Q: The target is a DUF4367 domain-containing protein from Terriglobia, possibly just one domain of it: MRSMRISFFLVAGMAALWTGCGPDSQPAAAPVAEKVASPKPADDSRFFPKTDLVETKVIDSELMGKKFMPGGTLAHYKRGTVEFDMFVAKTTDGAYLLPDWSKVLTDAKLVASFGGYYGTDAGRPVFVFARGKWIVGIAGLQEKDADAEARVLANRIE

The starting design is a 76-residue minibinder: NSEDEEIFREFLRPFREYLREFERFLREWRRRRRRGGGGNAEEEEEEERELERELRNLRDNERAYRRALRRVQERQ

Backbone model:
Amino acid sequence: MRSMRISFFLVAGMAALWTGCGPDSQPAAAPVAEKVASPKPADDSRFFPKTDLVETKVIDSELMGKKFMPGGTLAHYKRGTVEFDMFVAKTTDGAYLLPDWSKVLTDAKLVASFGGYYGTDAGRPVFVFARGKWIVGIAGLQEKDADAEARVLANRIE
Amino acid sequence: NSEDEEIFREFLRPFREYLREFERFLREWRRRRRRGGGGNAEEEEEEERELERELRNLRDNERAYRRALRRVQERQ
Repeated sequence: MRSMRISFFLVAGMAALWTGCGPDSQPAAAPVAEKVASPKPADDSRFFPKTDLVETKVIDSELMGKKFMPGGTLAHYKRGTVEFDMFVAKTTDGAYLLPDWSKVLTDAKLVASFGGYYGTDAGRPVFVFARGKWIVGIAGLQEKDADAEARVLANRIE
Repeated sequence: NSEDEEIFREFLRPFREYLREFERFLREWRRRRRRGGGGNAEEEEEEERELERELRNLRDNERAYRRALRRVQERQ
């Protein structure tokens, strides 16, 4: 393992962002786009943090455009001038798809402090991890910011 | 000896090292808190809950990654 950038104290401090965040109204489920085939996955948008959320979509298959991915739910965020996405998909075991992700991400590296991969997909940063039967990730944020958002998202996954 | 197995082993080894380091950190953090005695107990209690949640997440991930490694080995 190269550098351990993470202070355990820093991890605990990131939770202050969510002080006073109450449950928000459920976003409306997006209609399923017909360009995908097969059984439609459930709308899992309930996992996505509401702060800066613009919209959500249910994708029928090949989430994030990857053939090894099932269908799932995508969320689009806008924070100032920065736009990013979150995604979640249900599968038998989310960690089973991490090797596939490590093969398609350019310059993929292990984020040992969280147990996921960070790399680039067609010039876009992607941070992907697993939680039980979920394969989960964030696209469009640099590693430090993606790490912070991933921790928030992971705490919302059941 | 698939390529997938090697990739996943390279992932799992440093993750387990981090988990062990986090466990050591949490034990030391608790010891210092008990000896310190002062300070804002409510803030320390909330921080401990956050650290315990993180430990549970790390342990759950380690178990899931072990299962995934076994599945990769079975694909050989």

What is the site like?

A: On the target, a helix presents Ala95, Tyr96, Leu98 and Pro99 beside strands carrying Leu110, Gly115 and Tyr117 and a loop from Ala112 to Phe114. This largely nonpolar surface also has polar neighbours, including Asp93, Lys103, Arg131, Arg151 and Asn155. The complexes are computed models, so every binding outcome is a prediction rather than a measurement.

Q: The first round is Y65L, in the binder's second helix. Should I expect it to leave binding intact, or change it?

A: Expect a change for the better. The starting design has no reliable placement on the target, whereas Leu65 settles against target Leu110 and Gly115. A smaller, wholly nonpolar side chain probably fits this patch better than tyrosine. This becomes the running best.

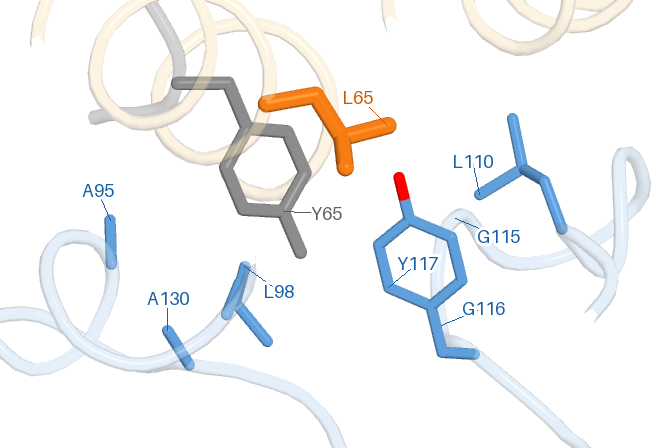
Y65L, with the old side chain in gray, the new one in orange, and target residues including Leu98, Leu110 and Gly115 in blue. In every panel, a dashed line is a polar contact in that particular model; the text goes by what most predictions agree on, which may be fewer bonds.

Q: Does predicted binding get worse or better with D4K, in the first helix?

A: Far worse, the prediction says. Binder Asp4 forms a salt bridge with target Lys103, and with lysine there the binder has no dependable pose. Bringing two positive charges together is a plausible cause. Asp4 stays.

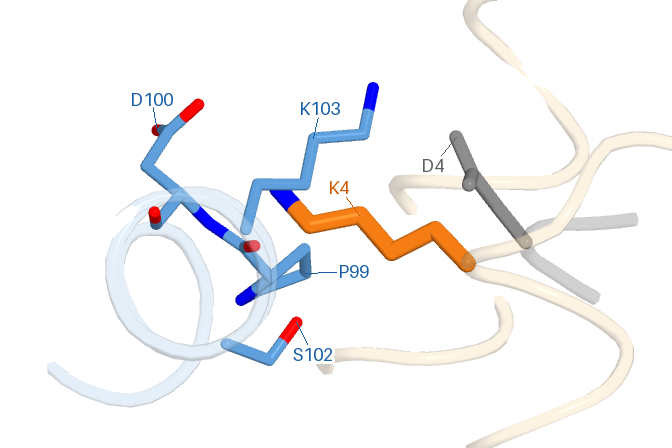
D4K beside target Pro99, Asp100 and Lys103.

Q: Is the N61T variant, edited in the second helix, predicted to bind less well than the running best?

A: Yes, weaker binding is predicted. Binder Asn61 hydrogen-bonds to the backbone of target Phe114 and rests against it and Gly115. The variant cannot be placed with confidence, perhaps because threonine's shorter, branched side chain cannot reach that backbone. Asn61 is kept.

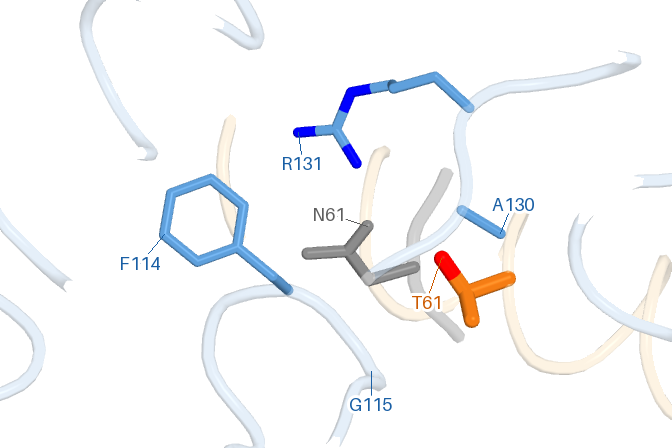
N61T near target Phe114, Gly115 and Arg131.

Q: Following F25E, in the first helix, how does the binder compare with the running best?

A: It is predicted to bind comparably. Neither side chain makes lasting contact with the target, which may be why so drastic a chemical change matters so little. The edit is not carried forward.

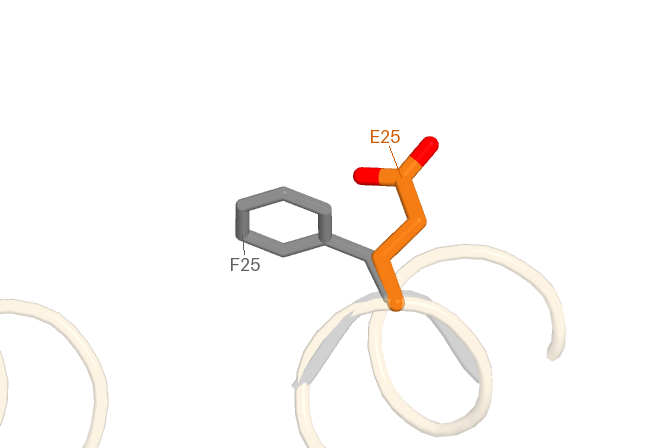
F25E, with no target residue near enough to draw.

Q: Would F8Q and Y18E together, both in the first helix, hurt how this binder sticks?

A: Yes, they are predicted to hurt badly. Binder Phe8 lies against target Leu98, Pro99 and Tyr117, while binder Tyr18 covers target Ala112 and Ser113. With both rings swapped for polar side chains, no convincing pose remains. Lost nonpolar packing is the likely reason, though neither edit can be blamed alone. Both are dropped.

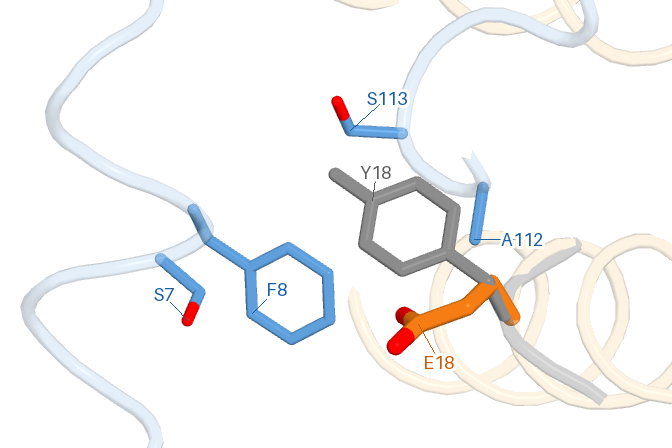
Y18E with target Ser7, Phe8, Ala112 and Ser113.

Q: Should I expect D4Y to leave binding intact, or change it?

A: Expect a change for the worse. Tyrosine cannot replace the salt bridge from binder Asp4 to target Lys103, and the placement becomes uncertain. Since a neutral residue also falls short, the negative charge itself seems useful, and Asp4 remains.

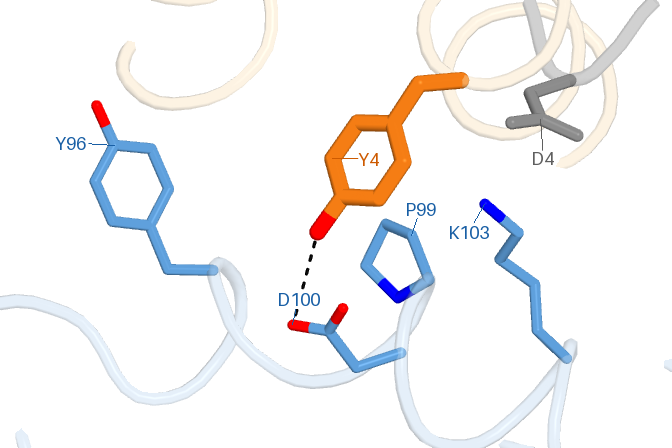
D4Y among target Tyr96, Pro99, Asp100 and Lys103.

Q: Is predicted binding worse or better with A68F, in the second helix?

A: Much worse, as modelled. Binder Ala68 sits against target Pro99, and the phenylalanine variant finds no clear pose. There is probably too little room for a ring where the helices meet. The edit is discarded.

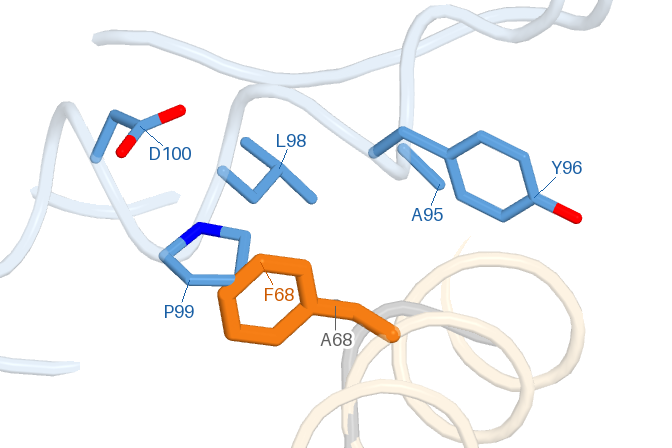
A68F beside target Ala95, Tyr96 and Pro99.

Q: Is weaker binding expected from N57D, in the same helix?

A: Yes, far weaker binding is predicted. Binder Asn57 hydrogen-bonds to target Arg131 and Asn155, while the variant has no trustworthy placement. Aspartate might seem suited to an arginine, but it gives up the amide's hydrogen-bond donor and is costlier to remove from water; either could matter. Asn57 stays.

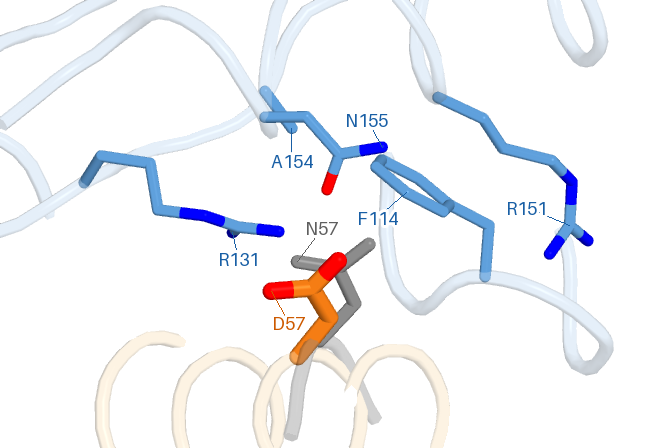
N57D near target Arg131, Arg151 and Asn155.

Q: Following F11L, in the first helix, how does binding compare with the running best?

A: It is predicted to be far better. Binder Phe11 contacts target Ala108, Lys109, Leu110 and Tyr117; leucine nestles among Leu98, Leu110 and Gly115. Elsewhere, binder Glu3, Asp4 and Phe15 gain contact with target Lys103, Pro99 and Ser113, respectively. Binder Asn57 loses its hydrogen bond to target Arg131, and binder Leu58 leaves target Phe114. The more compact side chain may let the first helix seat better. This is the new running best.

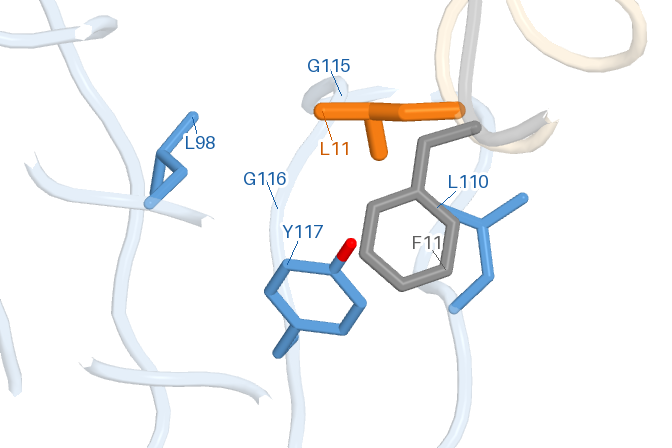
F11L among target Leu98, Leu110, Gly115 and Tyr117.

Q: Would F15H in the first helix, with A68S in the second, hurt binding?

A: No, the pair is predicted to help. Binder Phe15 lies on target Ser113, Phe114 and Gly115; histidine keeps the Gly115 contact and hydrogen-bonds to the backbone of Ala112. Binder Ala68 by now rests on target Ala95, and serine adds Tyr96, including a hydrogen bond to its backbone. Binder Leu11 also gains target Gly116, while binder Pro14 loses its packing against target Leu110. Pairing with exposed backbone may explain the gain, but the credit cannot be divided. Both edits join the running best.

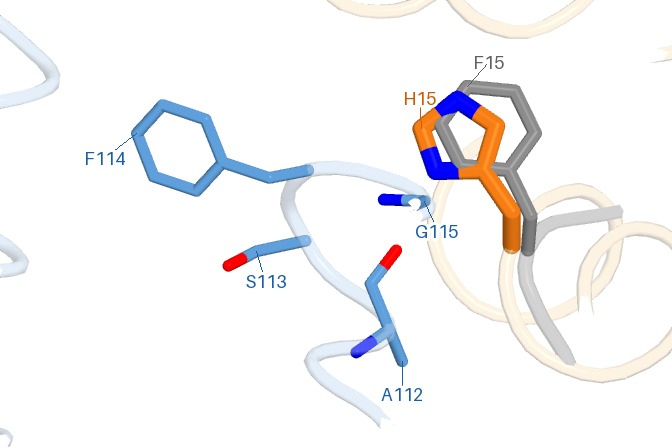
F15H alongside target Ala112, Ser113, Phe114 and Gly115.

Q: Should I expect R71K, in the second helix, to change binding?

A: Expect it to stay about the same. Both side chains lean on target Tyr96. Lysine adds a salt bridge to target Asp93, while binder Ser68 loses its backbone hydrogen bond, so the changes may offset each other. Arg71 is retained.

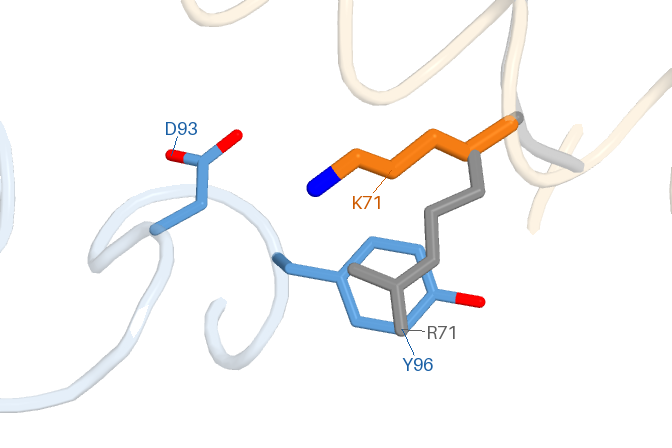
R71K with target Asp93 and Tyr96.

Q: Does modelled binding get worse or better with E3R, near the start of the first helix?

A: Neither, by the prediction. Glutamate and arginine both lie against target Lys103, suggesting that this contact depends little on charge, unlike that of binder Asp4. The running best keeps Glu3.

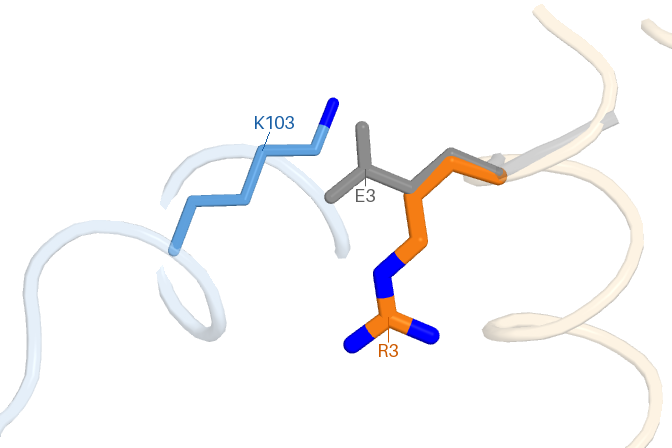
E3R next to target Lys103.

Q: With A64I, in the second helix, would the design be expected to bind less well than the running best?

A: Yes, weaker binding is predicted. Binder Ala64 only grazes target Ala95. Isoleucine reaches target Gly132, but binder Ser68 loses its hydrogen bond to the backbone of target Tyr96. That loss is tolerated with R71K, so the added bulk may itself disturb the fit. Ala64 stays.

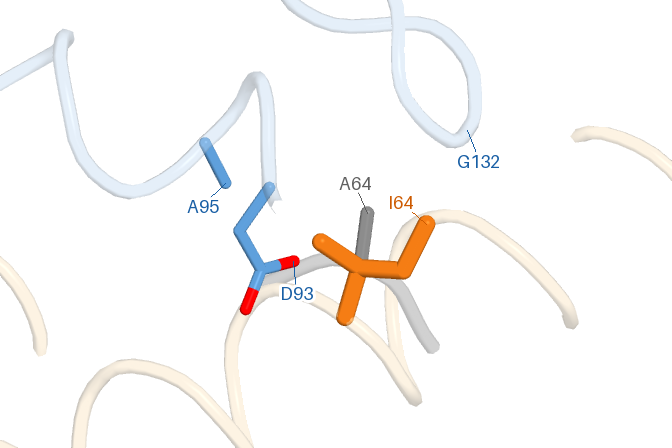
A64I near target Asp93, Ala95 and Gly132.

Q: Following L65M, how does the binder compare?

A: It is predicted to bind worse. Binder Leu65 now only brushes target Ala95, Leu98 and Gly115. Methionine brushes Ala95 and Gly115, and binder Arg71 gains a salt bridge to target Asp93. These small differences do not clearly explain the result. Leu65 remains.

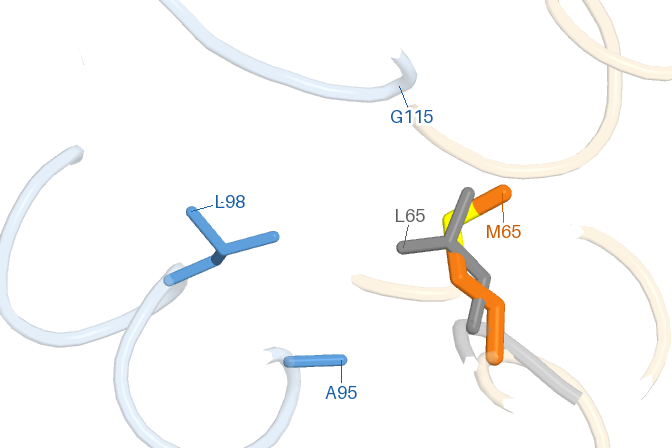
L65M beside target Ala95, Leu98 and Gly115.

Q: Would R71Y hurt how the binder sticks?

A: Yes, it's predicted to hurt. Tyrosine meets target Tyr96 as arginine does, but the binder shifts. Its Asp60 and Asn61 pick up target Arg131, with Asn61 also reaching target Gly115. Meanwhile its Asp4 and Ile7 come off target Pro99, and its Phe8 off target Ala95. The second helix's gains apparently fail to repay the first helix's losses, and the edit is dropped.

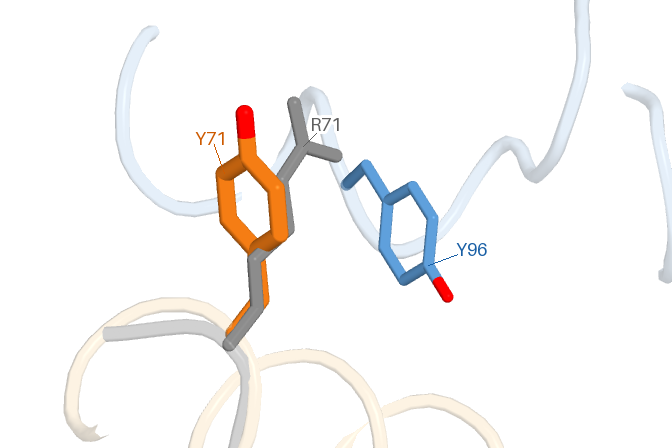
R71Y next to target Tyr96.

Q: Should I expect P14A, in the first helix, to leave binding intact, or change it?

A: Expect a change for the better. Both residues only skim target Leu110 and Ala112, though binder Glu10 now rests against Leu110. Proline lacks the backbone hydrogen-bond donor that a helix normally uses, so alanine may help by making this helix more regular. The edit enters the running best.

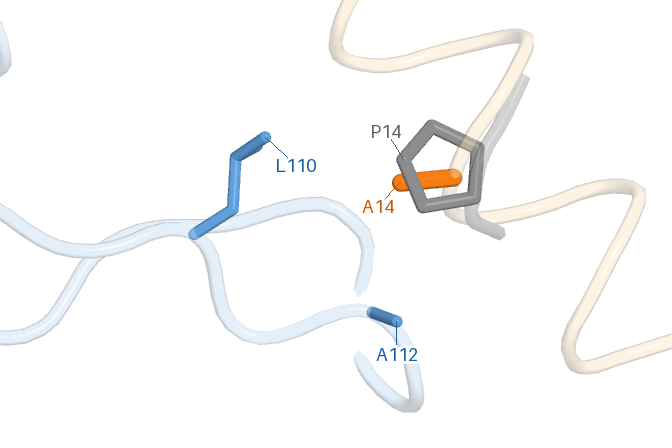
P14A near target Leu110 and Ala112.

Q: On this running best, is D4K expected to make binding worse or better?

A: Worse, according to the prediction. Binder Asp4 touches target Pro99 and pairs with Lys103. Lysine contacts target Tyr96 and Pro99 and pairs with Asp100, while binder Glu3 takes up a salt bridge to target Lys103. This rearrangement may soften the loss compared with the earlier round, but Asp4 is still preferred and stays.

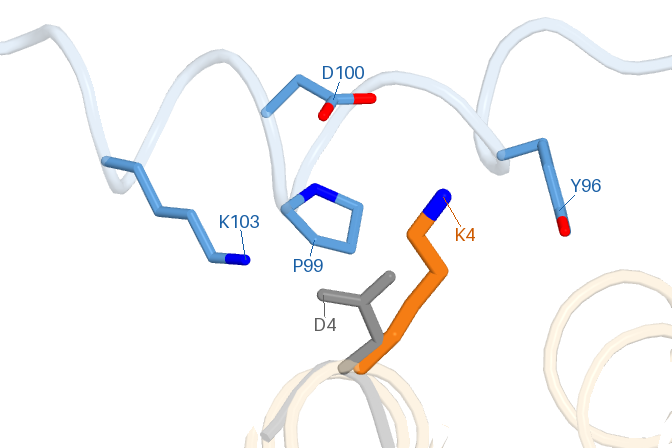
D4K among target Tyr96, Pro99, Asp100 and Lys103.

Q: Is the variant with L11A and R71L predicted to bind less well than the running best?

A: Yes, far weaker binding is expected. Binder Leu11 fits among target Leu98, Leu110, Gly115 and Tyr117, whereas alanine scarcely reaches Leu110 and Tyr117. Leucine at binder position 71 trades target Tyr96 for a faint touch of Asp93. Binder His15 and Ser68 also lose packing against target Gly115 and Tyr96, respectively. An underfilled nonpolar patch is plausible, but neither edit is isolated, and neither is kept.

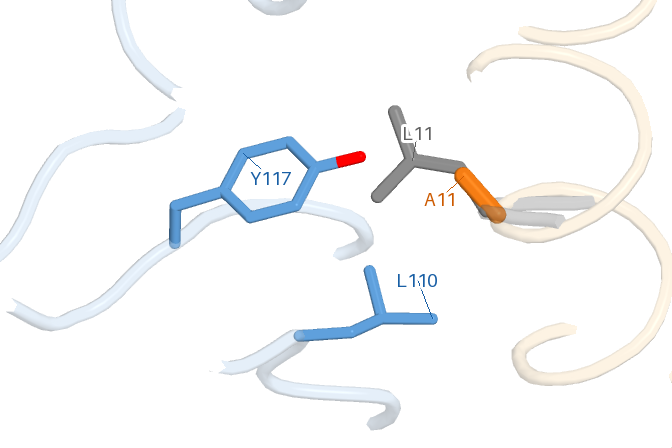
L11A with target Leu110 and Tyr117.

Q: Which design is best overall?

A: The one carrying F11L, P14A, F15H, Y65L and A68S. It has a confidently modelled interface and is predicted to bind far better than the start: NSEDEEIFRELLRAHREYLREFERFLREWRRRRRRGGGGNAEEEEEEERELERELRNLRDNERALRRSLRRVQERQ

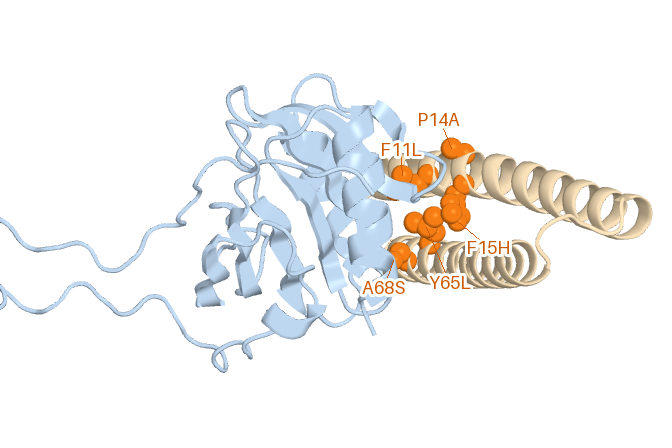
The whole final complex, with the target pale blue, the binder pale orange and side chains that differ from the start as orange spheres.

Q: What does this target want from a binder?

A: The predictions favor a nonpolar face on the binder's first helix: a medium-sized Leu11 against target Leu98, Leu110 and Tyr117, with binder Ile7 and Phe8 at target Pro99 and binder Tyr18 over the loop. They prefer alanine to proline at binder position 14, leucine at 65, and small residues at 64 and 68.

Around that core, they favor specific polar partners: an acidic Asp4 for target Lys103, and the amides Asn57 and Asn61 for target Asn155 and the Phe114 backbone. In the final model, binder His15 also hydrogen-bonds to the backbone of target Ala112, binder Ser68 and Glu54 engage target Asp93 and Arg151, and binder Arg71, Val72 and Arg75 gather around target Tyr96. Lysine serves comparably at 71, and positions 3 and 25 tolerate the edits tried.

The predictions disfavor losing the acid at 4, replacing either amide, adding bulk at 64 or 68, methionine at 65 and tyrosine at 71. They also disfavor the paired edits that remove the rings at 8 and 18 or shorten the side chains at 11 and 71.